# A nanobody against a semialdehyde dehydrogenase NAD-binding domain

The target was a semialdehyde dehydrogenase NAD-binding domain-containing protein from Bacillota.

Target sequence: MSKTLNIAVVGATGRVGSTFIEVLQERKFPINNIYFFASAKSAGKKIEFAGKEYEVEELTENSFDRDLDLALFFSRRFHK

Starting nanobody, numbered sequentially along the chain: QVQLQESGGGLVQAGGSLRLSCAASGSVSSEDIMGWYRQAPGKEREFVAGIAISGFTVYADSVKGRFTISRDNAKNTVYLQMNSLKPEDTAVYYCAVLLGFILYRGRFPGALVDYWGQGTQVTVSS

The two are predicted to dock like this:
Amino acid sequence: MSKTLNIAVVGATGRVGSTFIEVLQERKFPINNIYFFASAKSAGKKIEFAGKEYEVEELTENSFDRDLDLALFFSRRFHK
Amino acid sequence: QVQLQESGGGLVQAGGSLRLSCAASGSVSSEDIMGWYRQAPGKEREFVAGIAISGFTVYADSVKGRFTISRDNAKNTVYLQMNSLKPEDTAVYYCAVLLGFILYRGRFPGALVDYWGQGTQVTVSS
């Protein structure tokens, strides 16, 4: 039985976050729903994932009032 | 480069309070993820609290309701307000800058740490 996951990606517009998003697509990670979050500066940007377009949401205290299995937080830091 | 300097540790009676500070120098911003870890003698270093973008906070279950993490972005300083301290809170407390972390069903299974501070001792007497 395959299990699919509800996933949130925080820091989705930074270099690390965007790279991780591409890996999820390449590996065909078992995703039910995916949500993208960022700071207010980046909210409203669009991300294409698996042939569908998603709007990046601003991270707020209510963002996690949805059914999530995993939340992945990425720093915007580019080390090196 | 980033350097982290913790302060505010010391000896306190059970039930008391301490406020730890972590001053960050170098390239740190309000969008960086910072946190506190602690290590008691003979134990592995464990996560205590984290603060991410937009002020999003996360806490280990053992400290929820007693500890509060906060950040002053103008000073590049992260704080840990520790209330209702218990002897089991005795440890060296480390500030950290994280590259990222995971929450699984709301729980913190791990993180990637970029930089560690030097640590500050907190001792809680019974």

All structures and binding effects described here are model predictions, and experiments might show otherwise.

## Charged contacts and the CDR3 strand

The first trial made Arg105Leu in the binder's CDR3, where the arginine had met target Asp69 through a salt bridge, packing and a backbone hydrogen bond. Computationally, the variant bound far less favorably than the parent sequence, the best design so far. It had no reliable pose, suggesting that this acidic site needed a polar partner.

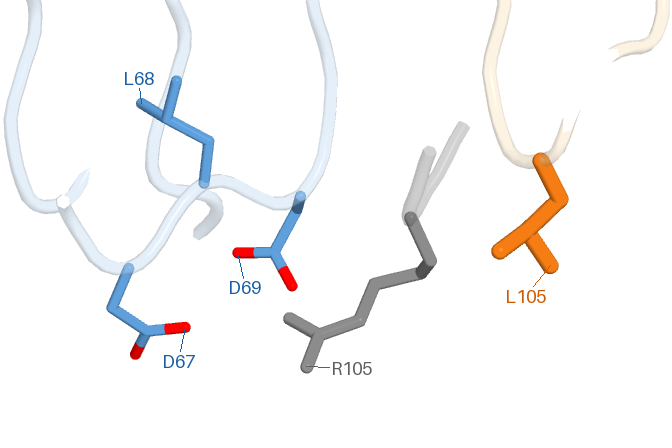
Arg105Leu is overlaid on the parent's pose, with the old side chain gray, the new one orange, and target Asp67, Leu68 and Asp69 blue. Here and below, any dashes link polar atoms that lie close in one sampled model; the text counts only contacts that most of the models share.

Asp32Asn changed a CDR1 residue that hydrogen-bonded to target Ser75 and formed a salt bridge with target Arg77. The variant was predicted to bind far less avidly than the parent sequence. No dependable complex emerged; since asparagine keeps nearly the same shape, the missing charge was the likely cause.

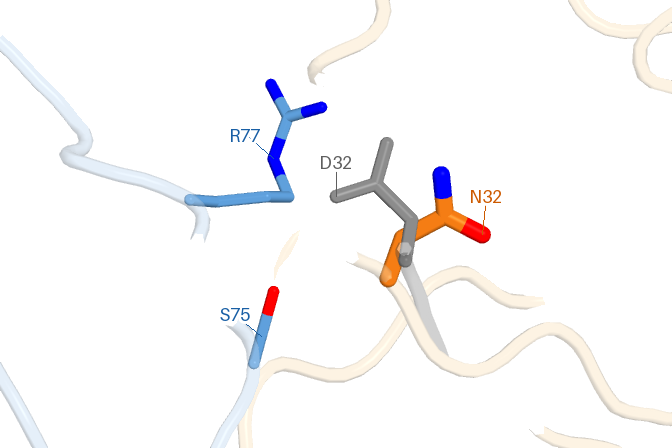
Asp32Asn is overlaid on the parent's pose beside target Ser75 and Arg77.

Ile102Tyr replaced a CDR3 side chain resting against target Leu72. Relative to the parent sequence, it made an equivalent binder in the model and was not kept. The ring reached target Leu70 as well, while binder Arg105 lost its packing against target Asp69.

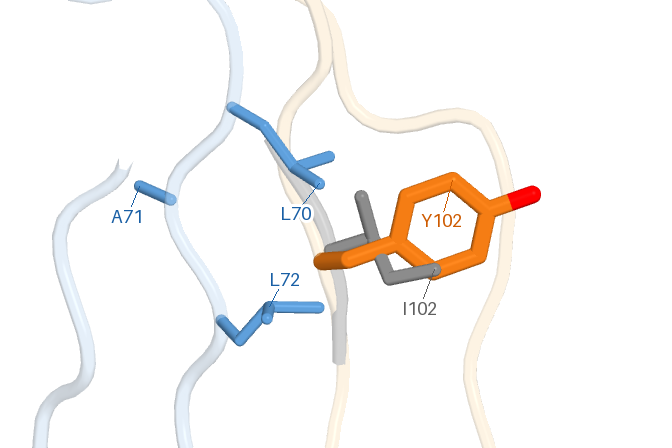
Ile102Tyr is shown with target Leu70, Ala71 and Leu72.

Gly100Ala/Phe101Asp altered a CDR3 glycine that grazed the target and a phenylalanine that met target Phe73 through both backbone and ring. The prediction placed the pair far below the parent sequence, without a trustworthy pose. Putting a carboxylate against an aromatic surface was plausibly costly, although the alanine's effect was not separated.

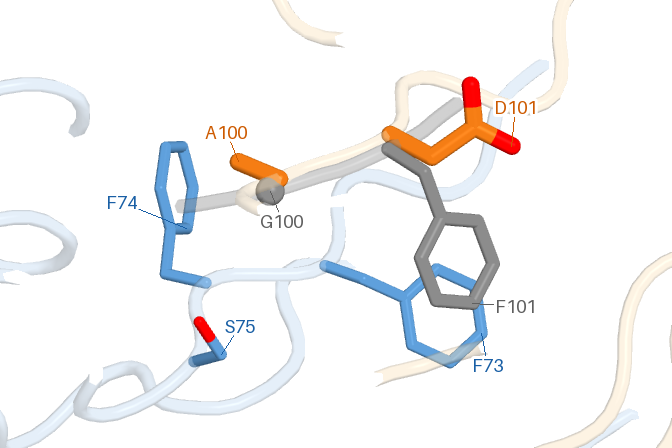
Gly100Ala/Phe101Asp is shown with target Phe73, Phe74 and Ser75.

## CDR2 and the neighboring loops

Asp32Asn/Ala52Met combined the substitution facing target Arg77 with one in CDR2, where alanine touched target Phe73. The pair seemed to hurt predicted binding. Met52 reached target Val10 as well as Phe73, but Asn32 made only faint contact, and binder Ser27, Ile33 and Ile53 lost interactions. The larger side chain apparently could not make up for the missing salt bridge.

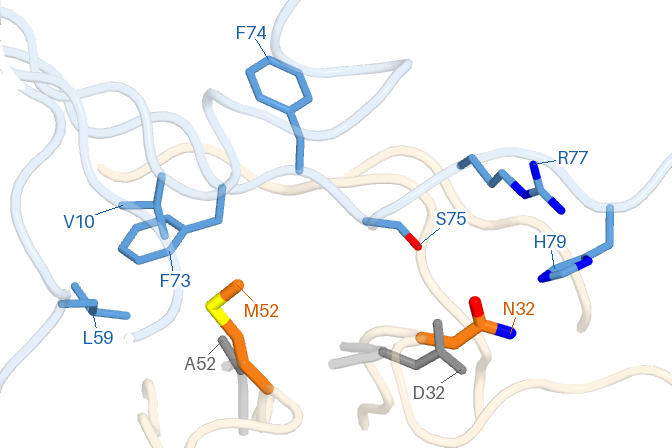
Asp32Asn/Ala52Met is shown with target residues including Val10, Phe73, Ser75 and Arg77.

Ser54Thr/Leu98Asn changed a CDR2 serine skimming target Ser39 and Leu59 and a CDR3 leucine skimming target Ser75. The computed binding was far less favorable than that of the parent sequence, and the binder could not be placed reliably. Such light original contacts did not explain the loss.

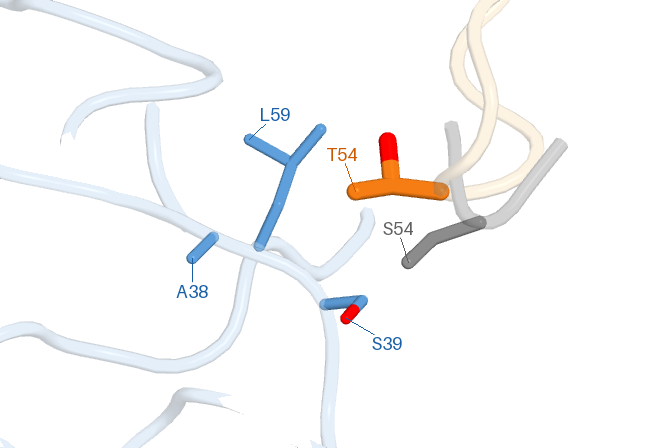
Ser54Thr is overlaid on the parent's pose near target Ala38, Ser39 and Leu59.

Ile53Val/Leu98Phe changed the same leucine and shortened a CDR2 residue nestled against target Val10, Ala38 and Leu59. The variant was expected to bind about as well as the parent sequence and was not retained. Both new side chains touched only lightly, and binder Asp32 and Asp114 lost their salt bridges to target Arg77. New contacts from binder Val2 and Asp32 to target His79 may have compensated.

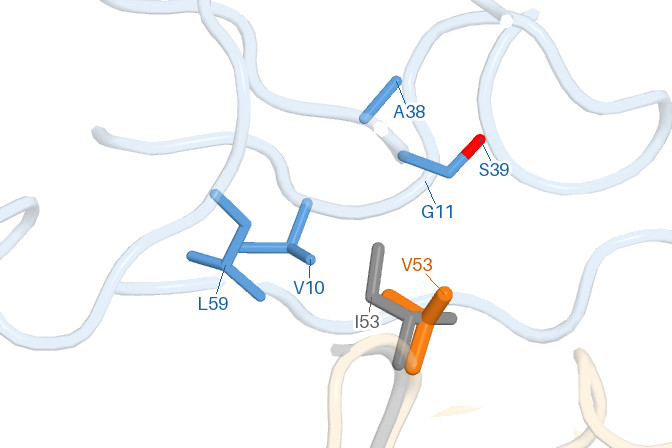
Ile53Val is shown with target Val10, Gly11, Ala38, Ser39 and Leu59.

Ser27Glu/Phe101Gln replaced a CDR1 serine linked to target Arg77 by a backbone hydrogen bond, together with the ring lying against target Phe73. Relative to the parent sequence, this made a far poorer predicted binder, with no credible pose. Both polar replacements of Phe101 had thus fared badly, hinting that its hydrophobic surface mattered, though neither was tested alone.

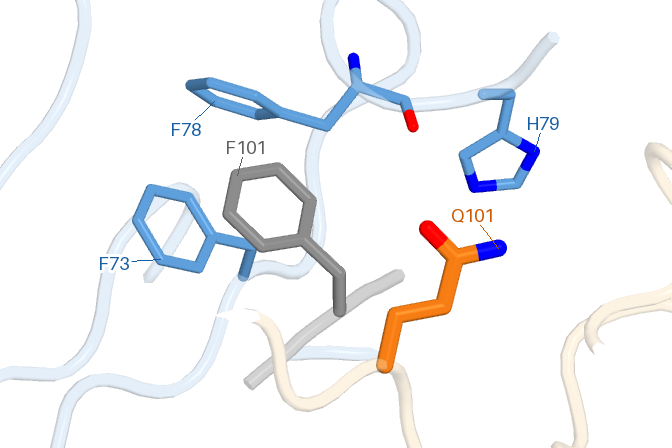
Phe101Gln is shown with target Phe73, Phe78 and His79.

Ser54Asn/Pro109Val changed the serine near target Leu59 and a CDR3 proline with no lasting target contact. The model placed the pair above the parent sequence, and it became the new parent. Asn54 hydrogen-bonded to the backbone of target Leu59, while Val109 stayed out of regular contact. Binder Leu103 gained packing against target Ala71, and binder Asp32 lost its hydrogen bond to target Ser75. The amide's longer reach may have helped, but an indirect effect of Val109 could not be excluded.

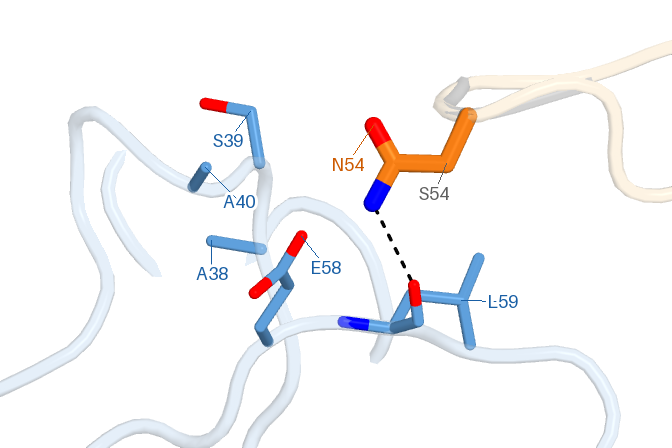
Ser54Asn is shown with target residues including Ser39, Glu58 and Leu59.

Phe56Tyr added a hydroxyl to a CDR2 ring lying against target Leu59, Phe64 and Phe73. It seemed neutral for predicted binding and was not kept. Tyrosine lost the Phe64 contact but held the others, which apparently sufficed.

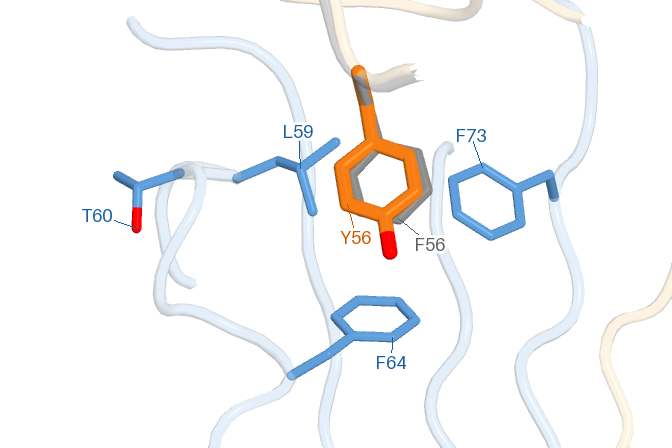
Phe56Tyr is shown with target Leu59, Thr60, Phe64 and Phe73.

Thr57Pro altered the next CDR2 residue, which had no persistent contact with the target. Computationally, the variant bound comparably to the parent sequence, which stayed in place. Proline also remained clear of the target, though binder Asp32 regained its hydrogen bond to target Ser75.

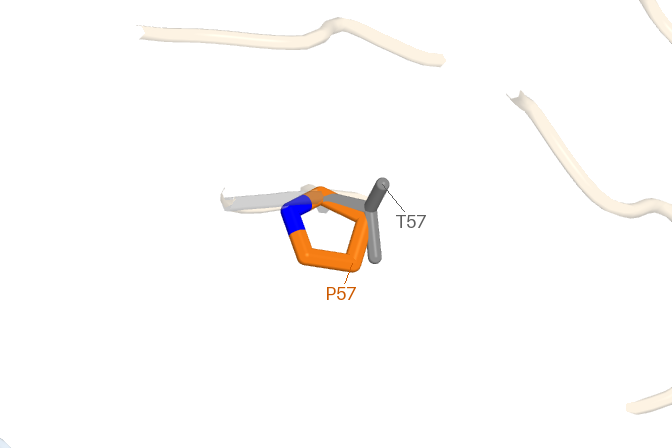
Thr57Pro is shown with no target residue close enough to draw.

## Along the target from Asp69 to Arg77

Leu103Met/Arg105Tyr changed a CDR3 leucine touching target Ala71 and Phe73 and the arginine paired with target Asp69. The variant was predicted to bind less avidly than the parent sequence. Both positions kept their backbone hydrogen bonds, but Tyr105 offered a neutral hydrogen bond in place of the salt bridge. Packing against target Ala71 and Leu70 also lapsed, so either charge or fit could have been responsible.

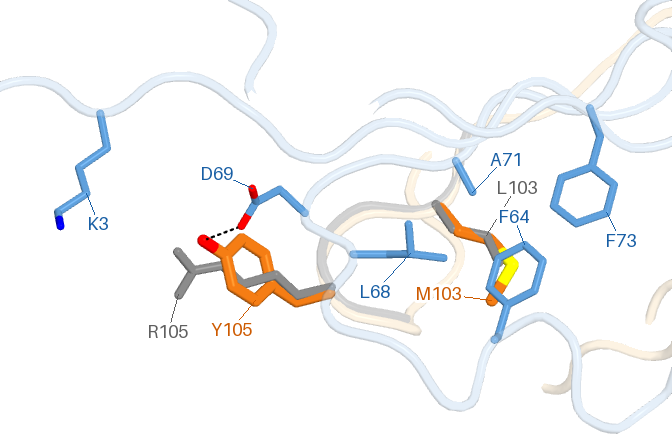
Leu103Met/Arg105Tyr is shown with target residues including Asp69, Ala71 and Phe73.

Ile102Val/Tyr104Arg replaced the CDR3 side chains resting on target Leu72 and Leu70, respectively. The modelled binder was equivalent to the parent sequence and was not carried forward. Both contacts survived, suggesting tolerant positions. Elsewhere, binder Arg105 gained a salt bridge to target Asp67 and contacts with target Leu68, while binder Val97 parted from target Arg77.

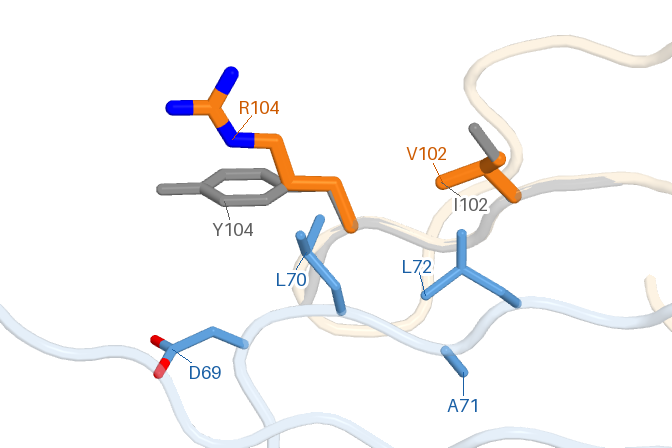
Ile102Val/Tyr104Arg is shown with target Asp69, Leu70, Ala71 and Leu72.

Asp32Glu/Ile33Phe enlarged the CDR1 aspartate paired with target Arg77 and the isoleucine spanning target Phe73, Phe74 and Ser75. The prediction put it below the parent sequence. Phe33 kept those contacts, but Glu32 lost the salt bridge, and binder Glu31 paired with Arg77 instead. Binder Ala52 and Ile53 also lost packing, so the added bulk may have disturbed the fit despite the conserved charge.

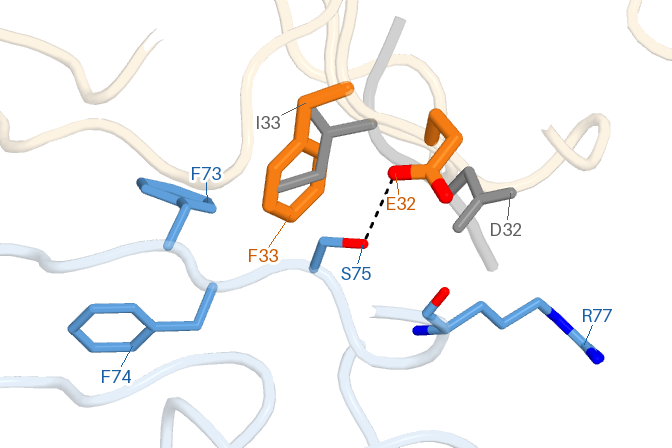
Asp32Glu/Ile33Phe is shown with target Phe73, Phe74, Ser75 and Arg77.

Glu31Asp shortened a CDR1 side chain that lay along target Arg76 and formed a salt bridge with it. Predicted binding seemed unchanged, and the parent sequence was retained. Asp31 scarcely reached the arginine, implying that this ion pair contributed little.

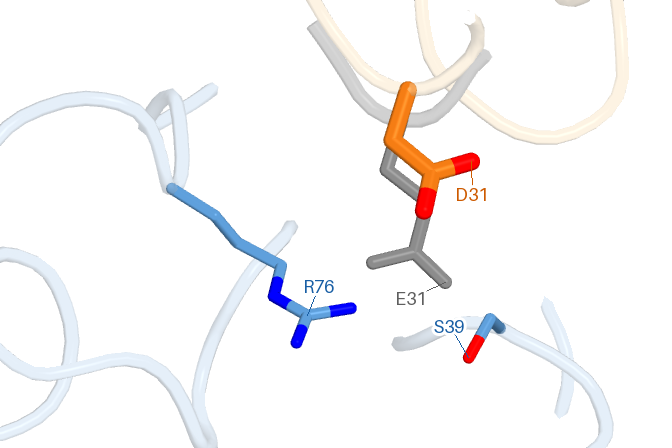
Glu31Asp is shown with target Ser39 and Arg76.

Gly100Phe introduced a ring where the CDR3 glycine had only brushed target Phe73 and Phe74. Computationally, the variant bound more favorably than the parent sequence and replaced it. Phe100 settled against target Phe74, probably covering hydrophobic surface that glycine had left unused. Binder Glu31 and Asp32 also gained hydrogen bonds to the backbone of target Arg76, although binder Leu103 lost its packing against target Ala71.

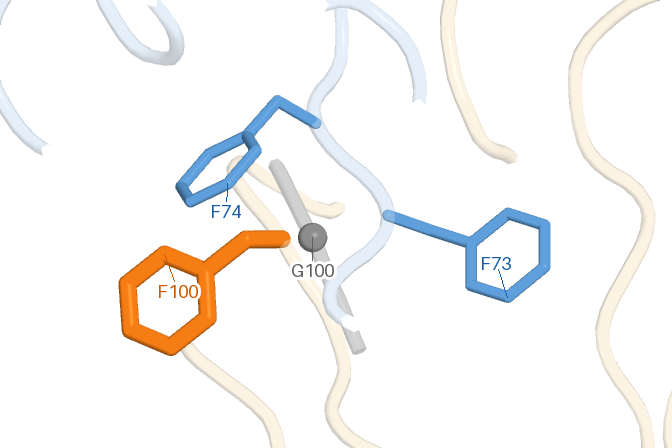
Gly100Phe is shown with target Phe73 and Phe74.

Leu103Glu put a charge on the CDR3 residue that bonded to the backbone of target Ala71 and touched target Phe73. The variant was expected to bind less avidly than the parent sequence. Glutamate kept both contacts, so the penalty may have come from drawing a carboxylate out of water and against an aromatic ring.

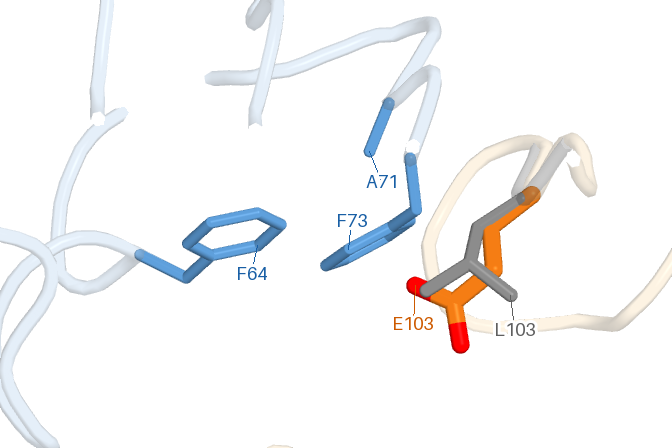
Leu103Glu is shown with target Phe64, Ala71 and Phe73.

Phe56Tyr/Tyr104Pro changed the CDR2 ring then touching target Phe64 and Phe73 and the CDR3 ring on target Leu70. Relative to the parent sequence, it made a far poorer binder in the model. Tyr56 met target Leu59 and Phe73, and Pro104 still touched Leu70. Because Phe56Tyr alone had been neutral in an earlier parent, proline was the likelier cause, perhaps by straining the CDR3 strand.

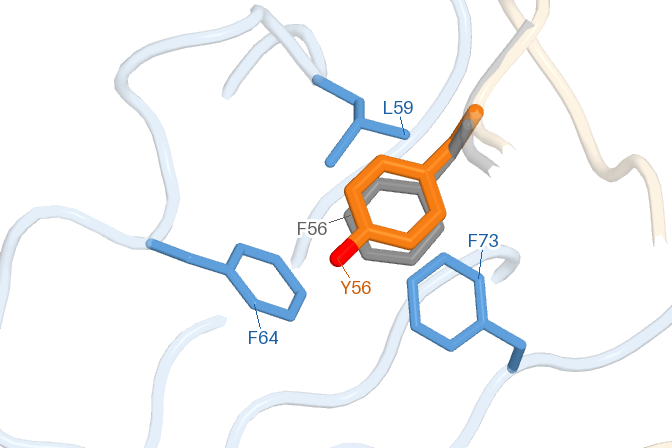
Phe56Tyr is shown with target Leu59, Phe64 and Phe73.

## The interface as a whole

The best design carried Ser54Asn/Gly100Phe/Pro109Val. It was predicted to bind far better than the starting nanobody, with a confidently modelled interface.

Its sequence: QVQLQESGGGLVQAGGSLRLSCAASGSVSSEDIMGWYRQAPGKEREFVAGIAINGFTVYADSVKGRFTISRDNAKNTVYLQMNSLKPEDTAVYYCAVLLFFILYRGRFVGALVDYWGQGTQVTVSS

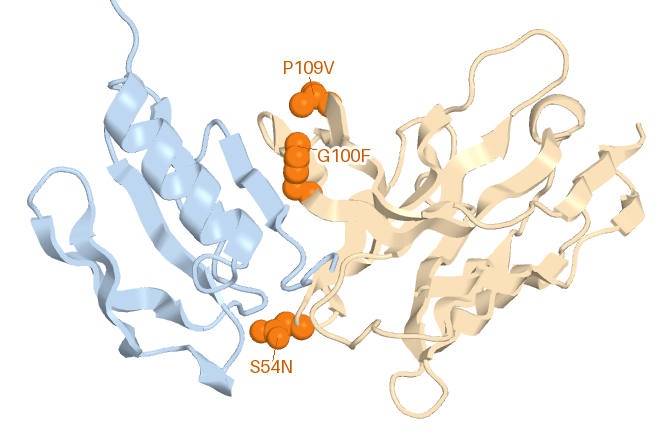
The whole complex shows the target in pale blue and the binder in pale orange, with the Ser54Asn/Gly100Phe/Pro109Val side chains as orange spheres.

The predictions favored a CDR3 that ran alongside the target's strand, with binder Leu99, Phe101, Leu103 and Arg105 bonding backbone to backbone with target Ser75, Phe73, Ala71 and Asp69. Hydrophobic side chains at binder positions 33, 52, 56, 101 and 103 surrounded target Phe73. A ring at position 100, facing target Phe74, was the only gain traced to a single substitution; an amide at 54, reaching the backbone of target Leu59, was a plausible further help.

Flanking this core, the predictions preferred binder Asp32 opposite target Arg77 and binder Arg105 opposite target Asp69. Binder positions 31, 53, 56, 57 and 102 tolerated some change, and 104 accepted arginine. The changes to avoid were neutralizing Asp32 or Arg105 and placing an acid at 103. Paired substitutions also argued, less directly, against polar residues at 101, extra bulk at 32 and 33, Ser54Thr with Leu98Asn, and proline at 104.